# A minibinder for D,D-heptose 1,7-bisphosphate phosphatase

Bacterial target: MKRPVVFLDRDGTINEEVGYLNHLSRFRLLPRAAEGIRLLKEAGFAVVVITNQSGIARGFFPKTLVEEVHALMQELLAREGATLDGIYYCPHHPDEGCYCRKPRPGLVERAAQELGLDLCRAYVVGDRFTDLQLAKNINAKGVLVLTGYGRGEHLYYLPRLGLKPDLVAEDLFEAAQKIISHENLNR

Starting binder: NREEEMKEIKEEVREALKEKGFKFFEGEFDDDLYDFKEVAKNLPFSKEELKEIFLEMMEYYISKR

Structure prediction before any mutation:
Amino acid sequence: MKRPVVFLDRDGTINEEVGYLNHLSRFRLLPRAAEGIRLLKEAGFAVVVITNQSGIARGFFPKTLVEEVHALMQELLAREGATLDGIYYCPHHPDEGCYCRKPRPGLVERAAQELGLDLCRAYVVGDRFTDLQLAKNINAKGVLVLTGYGRGEHLYYLPRLGLKPDLVAEDLFEAAQKIISHENLNR
Amino acid sequence: NREEEMKEIKEEVREALKEKGFKFFEGEFDDDLYDFKEVAKNLPFSKEELKEIFLEMMEYYISKR
Repeated sequence: MKRPVVFLDRDGTINEEVGYLNHLSRFRLLPRAAEGIRLLKEAGFAVVVITNQSGIARGFFPKTLVEEVHALMQELLAREGATLDGIYYCPHHPDEGCYCRKPRPGLVERAAQELGLDLCRAYVVGDRFTDLQLAKNINAKGVLVLTGYGRGEHLYYLPRLGLKPDLVAEDLFEAAQKIISHENLNR
Repeated sequence: NREEEMKEIKEEVREALKEKGFKFFEGEFDDDLYDFKEVAKNLPFSKEELKEIFLEMMEYYISKR
């Protein structure tokens, strides 16, 4: 039976936004991110990370660093009782025209097939306009967090781009609370 | 066409940022421009409107780092 799903951006949503995260020492969970993920998992959602990592193709860091960051992320989340159902990333340069770089839906489609996800009950959480466009492209609900770049996105660009989030939250924990409440009201 | 407009916007925004004294490296905004292009491709905005939005976005992103 297919599960409802929350797709999470990584940088600025789960961990502190630092630009090109090119060393493990720069990875730090945002406050309450692990608690938010745990809450979603307890509510029956699959939780899947979708992230663009063009730094690989651009030569800013190797693919192995991204994999080490994801191992560290999972370890830190697990210490707080939080687990992820999957982590998917796009390693390509934007000029390569791949299907997997957000806001294109390739990684979401792959995750849904591999993990048995119900995209009719899907949310996309992120701090950038790209994540809201991804939500729109897959007919999911868009959730903007105000961590990372989210405050400026909310105040200045999203209305002008015609990208109105379905939910706005201070951080991933509040996003989780609002998603659970929203899903219960729409059953 | 929109592809040509986005190339022009890239260069014009880079020039505007340099004139305002912002520091950045070559190619720093390539990802953001690509993502913006994907969002903007069906929007009914002129080149000048898209340039204004993208410039404002880049100023914000630089100020946050």

Everything said here about structure and binding was computed, not measured.

## The second helix and the third

The first design put glycine in place of the binder's Asp32 and lysine in place of Glu38. It ranked far worse than the start, with no reliable placement on the target. The original acids had formed salt bridges with the target's Arg128 and Arg104, respectively. Removing one charge and reversing the other probably made a poor match for this basic surface.

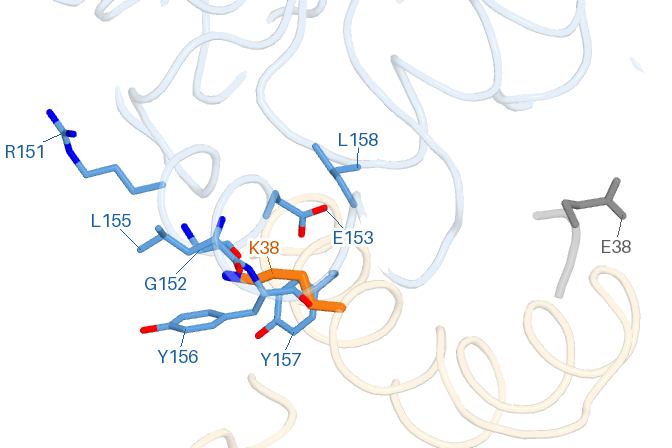
Lysine in place of Glu38, overlaid on the earlier pose with target Arg151, Gly152, Glu153 and Leu155 to Leu158 (old side chain gray, new orange, target blue). Each close-up shows one of several predicted models, with close polar atoms joined by dashes; the text goes by what most predictions agree on, which may be fewer bonds.

Isoleucine in place of Glu56, in the third helix, also brought a large predicted loss and an uncertain pose. The glutamate had lain against the target's Tyr157, hydrogen-bonded to it through the backbone, and paired with Arg160. Isoleucine cannot make that salt bridge, which may explain the loss.

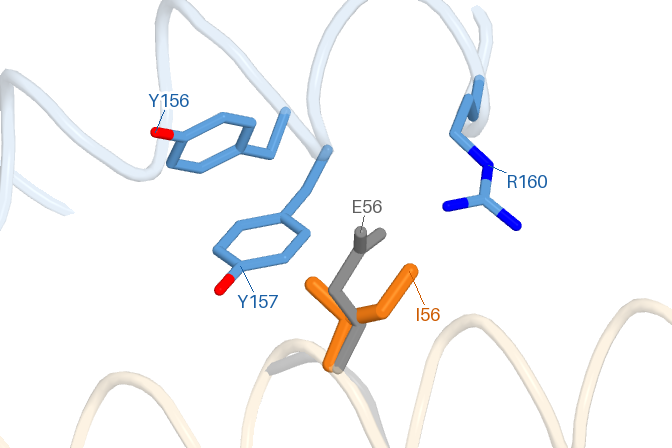
Isoleucine in place of Glu56, overlaid on the earlier pose with target Tyr156, Tyr157 and Arg160.

With asparagine in place of Asp35, glutamine in place of Tyr61 and alanine in place of Lys64, the next design ranked much worse. Asn35 hydrogen-bonded to the target's Arg101 and Thr130, but the salt bridge it had made with Arg101 as aspartate was gone. Gln61 kept contact with the target's Arg128 and Tyr149 while losing Glu153, and Ala64 no longer reached Tyr149. The binder's Tyr60 also let go of Tyr149, suggesting that this end of the helix had loosened.

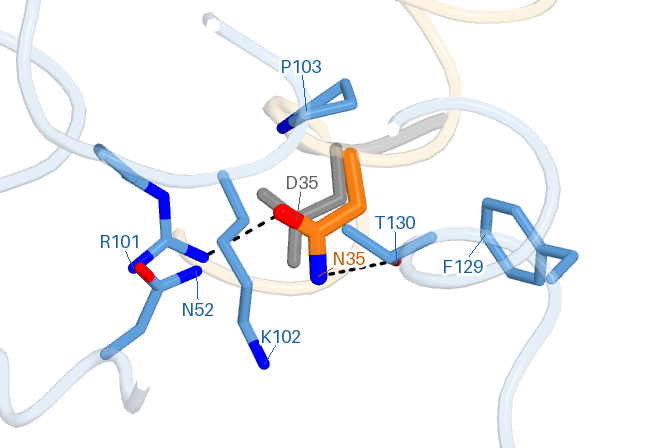
Asparagine in place of Asp35, with target Arg101, Phe129 and Thr130.

## Around the target's Tyr20 and Arg58

Valine in place of Gly27 produced another large predicted loss, and the binder found no dependable position. Gly27, early in the second helix, had hydrogen-bonded through its backbone to the target's Arg58. A branched side chain may not fit where the backbone comes so close.

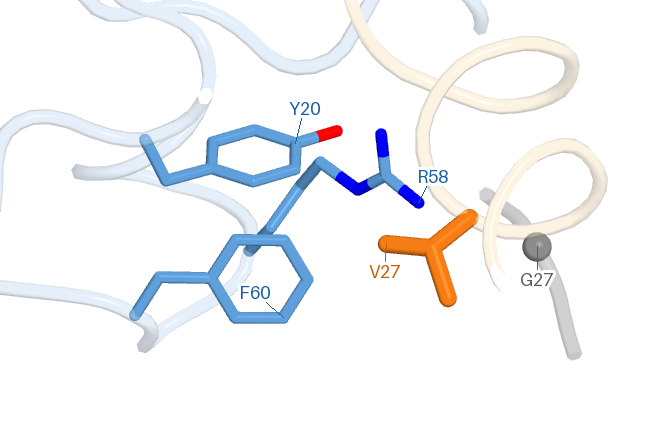
Valine in place of Gly27, overlaid on the earlier pose with target Tyr20, Arg58 and Phe60.

Asparagine in place of Phe25, in the preceding loop, ranked better and became the current lead. The phenylalanine had rested on the target's Phe60, whereas the asparagine met Tyr20. The binder's Gly27 switched its backbone hydrogen bond from Arg58 to Tyr20, and Glu28 both leaned on that tyrosine and hydrogen-bonded to it. The smaller, polar residue seemed to let this whole segment settle around Tyr20.

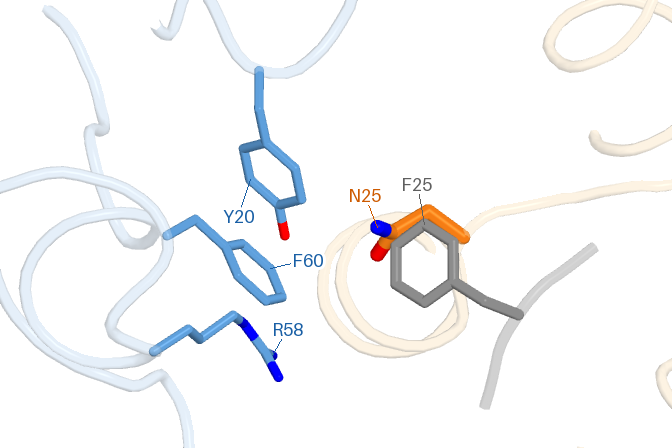
Asparagine in place of Phe25, with target Tyr20, Arg58 and Phe60.

## Facing the target's Asp95 and Arg104

Lysine in place of Tyr34, together with glycine in place of Lys41, gave a predicted gain, and both were carried forward. Tyr34 had touched the target's Pro94 and Arg101; the lysine kept Pro94 and formed a salt bridge with Asp95. Lys41 had sat near the target's Arg104, so glycine removed a likely repulsion. Both replacements improved the charge match, but this design could not separate their effects.

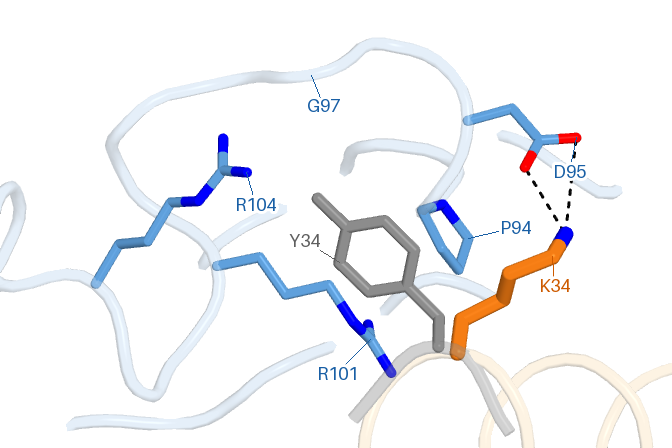
Lysine in place of Tyr34, with target Pro94, Asp95, Arg101 and Arg104.

## Toward the target's Tyr149 to Leu161

The pairing of valine in place of Phe36 and lysine in place of Tyr61 ranked far below the current lead. Phe36 had only grazed the target's Phe129 and Leu161, but Tyr61 had nestled among Arg128, Tyr149 and Glu153, hydrogen-bonding to the arginine and glutamate. Neither new residue held a lasting contact. A flexible lysine probably could not stand in for the ring, although shrinking Phe36 may also have disturbed the binder's fold.

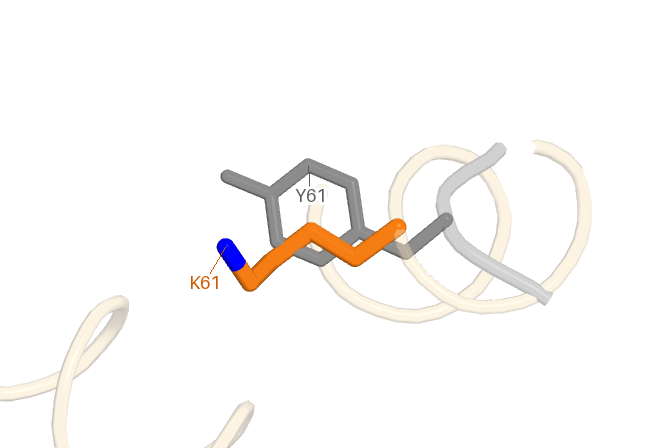
Lysine in place of Tyr61, with the old binder overlaid on the new pose and no target residue near enough to draw.

Aspartate in place of Val39 and isoleucine in place of Tyr60 likewise ranked far worse, leaving the pose unresolved. Val39 had fitted against the target's Phe129 and Gln133, where a charge could be costly to bury. Tyr60 had lain along the target's Tyr149, Gly152 and Tyr157 and hydrogen-bonded to the backbone of the first two. Isoleucine offers neither its reach nor its hydroxyl.

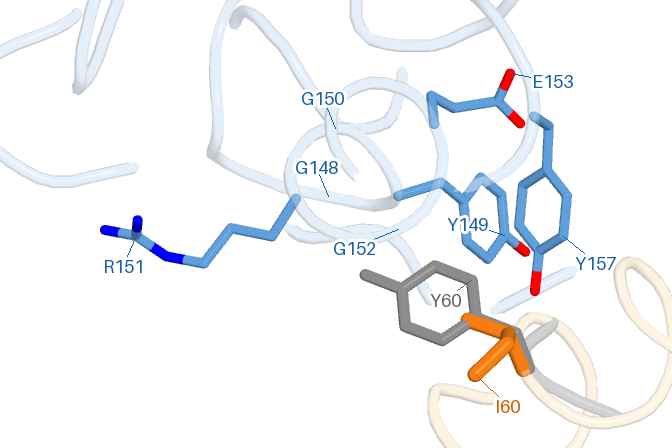
Isoleucine in place of Tyr60, overlaid on the earlier pose with target Gly148 to Glu153 and Tyr157.

A large predicted loss also followed glutamate in place of Asp31, tryptophan in place of Phe45 and arginine in place of Tyr60. Glu31 preserved the bonds to the target's Ser54, Arg58 and Arg101 but lost the one to Tyr20, as did the binder's Glu28. Trp45, like the phenylalanine, stayed at the margin. Arg60 retained only the target's Tyr157, again suggesting a need for tyrosine, though the blame could not be assigned to one replacement.

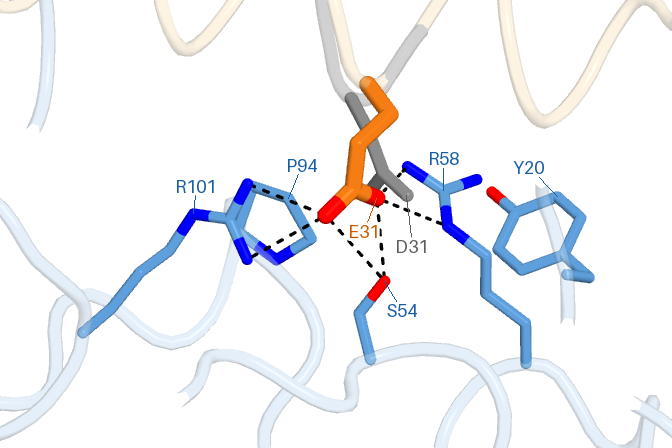
Glutamate in place of Asp31, with target Tyr20, Ser54, Arg58 and Arg101.

Next came methionine in place of Phe45, leucine in place of Ile53 and methionine in place of Glu59. This design ranked better and took over as the current lead. Ile53 had contacted just the target's Arg160, while leucine also reached Tyr157 and Leu161. Met45 merely brushed Arg160, and position 59 had no regular partner before or after. Broader nonpolar contact was a plausible cause, but leucine was not tested alone. The predicted gain came even though the binder's Asp35 and Tyr61 lost bonds to the target's Arg128.

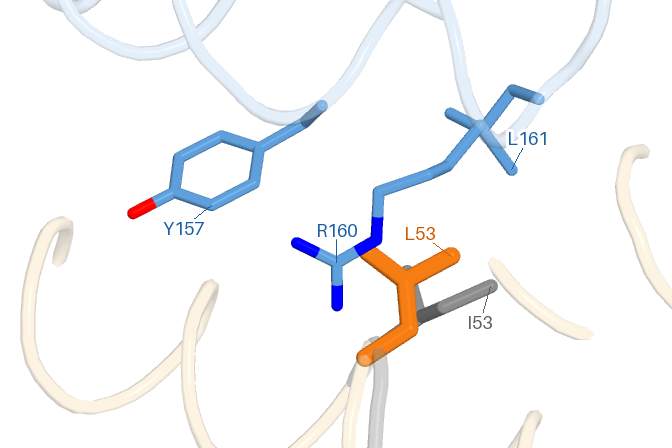
Leucine in place of Ile53, with target Tyr157, Arg160 and Leu161.

## Along the second helix

Restoring tyrosine in place of Lys34 left the ranking about level, and the current lead kept its lysine. The ring recovered contact with the target's Arg101 and kept Pro94, while the salt bridge to Asp95 disappeared. That bridge therefore looked dispensable, hinting that removing Lys41 had mattered more in the earlier pair.

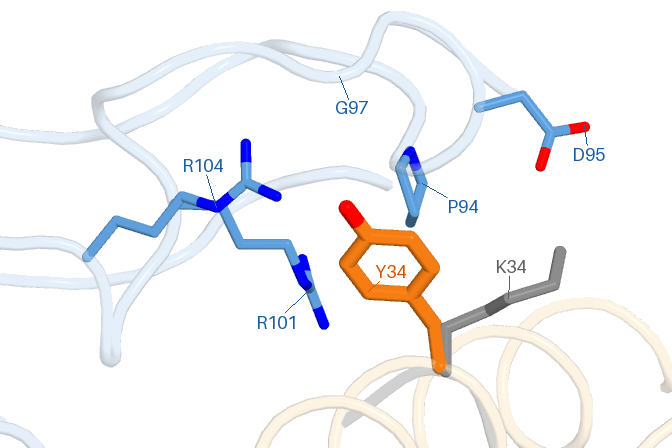
Tyrosine in place of Lys34, with target Pro94, Asp95 and Arg101.

Leucine in place of Lys34, methionine in place of Glu38 and glycine in place of Lys64 made a design that ranked worse. Leu34 still touched the target's Pro94 and Met38 lay against Pro103 and Arg104, but the salt bridges to Asp95 and Arg104 were lost. Gly64 hardly reached the target's Tyr149, and the binder's Asp30 parted from Arg58. Nonpolar contact apparently did not make up for these combined losses.

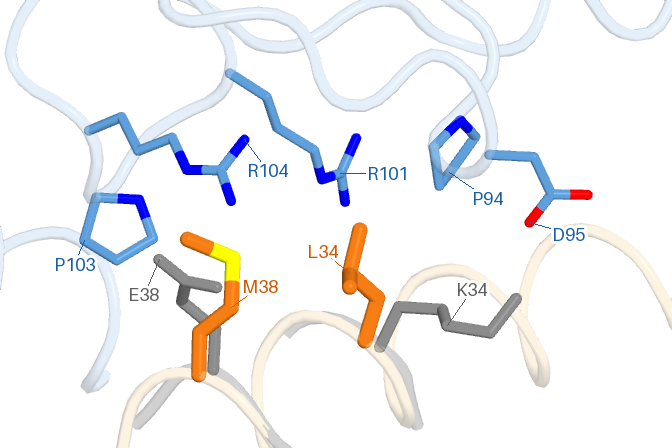
Methionine in place of Glu38 and leucine in place of Lys34, with target Pro94, Asp95, Pro103 and Arg104.

The ranking was essentially unchanged by glutamine in place of Glu28 and aspartate in place of Glu52, and neither was kept. Gln28 lost a hydrogen bond to the backbone of the target's Tyr20, but still rested against Gly19 and Tyr20 and bonded through its own backbone. Position 52, by then without a steady partner, gained only a faint contact with the target's Arg160. Fit seemed to matter more than charge at position 28.

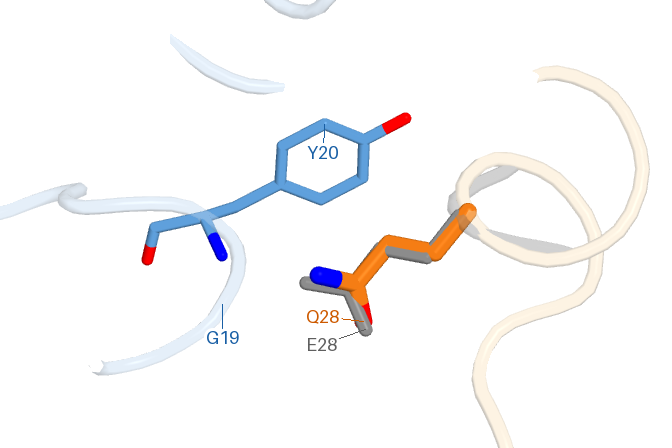
Glutamine in place of Glu28, with target Gly19 and Tyr20.

Glutamate in place of Asp32 and lysine in place of Glu38 brought a predicted loss. Glu32 maintained the salt bridge to the target's Arg128. Lys38 still touched the target's Pro103, but gave up the pairing with Arg104 and put a positive charge near Arg101. The charge reversal was the likelier culprit, consistent with the other designs that lacked an acid here.

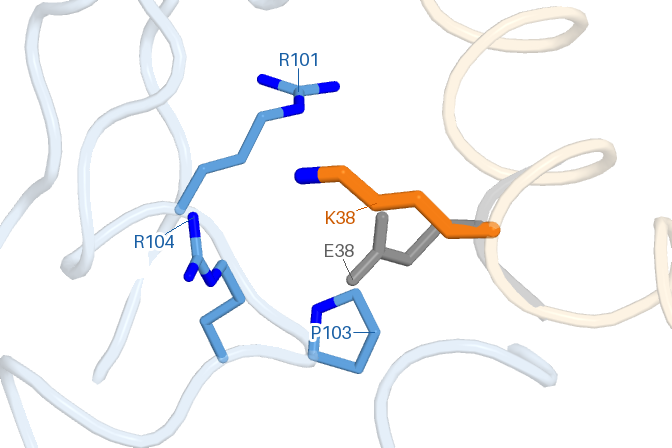
Lysine in place of Glu38, with target Arg101, Pro103 and Arg104.

With serine in place of Gly27, isoleucine in place of Asp30 and leucine in place of Ala40, the design ranked far worse. Ser27 touched the target's Tyr20, Arg58 and Phe60, but its backbone hydrogen bond moved from Tyr20 to Arg58, and the binder's Asn25 lost its contacts. Ile30 could not keep the salt bridge to Arg58, and Leu40 lost alanine's slight contact with the target's Leu161. As with valine, a side chain at position 27 may have displaced the segment, although the other replacements could have contributed.

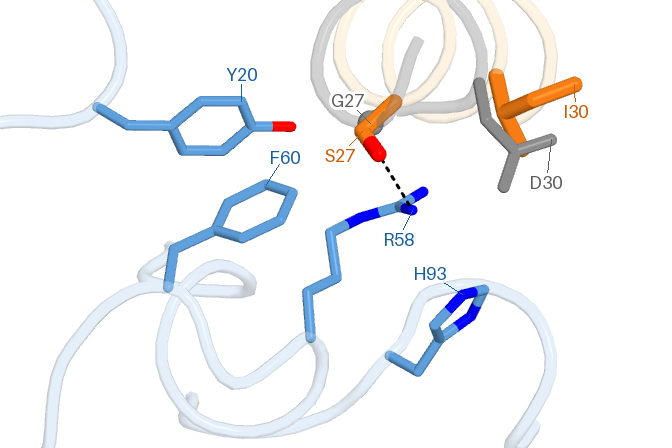
Serine in place of Gly27 and isoleucine in place of Asp30, with target Tyr20, Arg58, Phe60 and His93.

## The whole interface

The best design carried Asn25, Lys34, Gly41, Met45, Leu53 and Met59. It ranked far better than the start, and its interface was predicted with confidence.

Final binder: NREEEMKEIKEEVREALKEKGFKFNEGEFDDDLKDFKEVAGNLPMSKEELKELFLEMMMYYISKR

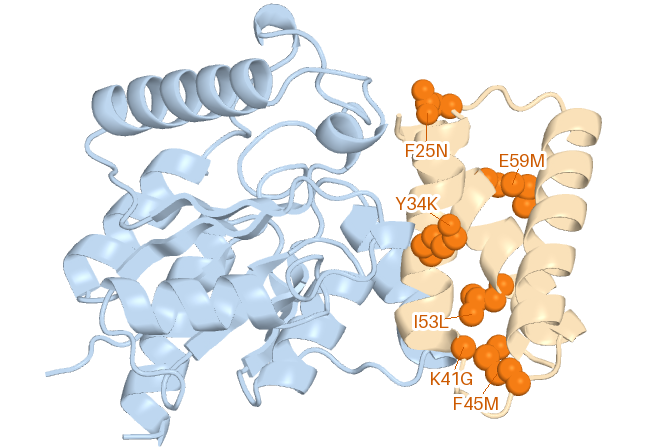
The final complex, with the target pale blue, the binder pale orange and the side chains that differ from the start as orange spheres.

The predictions favored an acidic second helix, with the binder's Asp30, Asp31, Asp32, Asp35 and Glu38 meeting the target's Arg58, Arg101, Arg104 and Arg128. Asparagine at position 25 and glycine at 27 suited the surface around the target's Tyr20, while position 34 accepted lysine or tyrosine.

On the other side, they favored nonpolar Val39, Leu53 and Met57 against the target's patch of Phe129, Tyr157 and Leu161, with Glu56 pairing with its Arg160. The binder's Tyr60 and Tyr61 supplied both rings and hydrogen bonds around the target's Tyr149 to Glu153.

The predictions argued against a side chain at position 27 and a nonpolar one in place of Glu56. From combined replacements, and so less certainly, they also disfavored positive charge at 38 or 41, an acid at 39, and giving up either tyrosine at 60 or 61.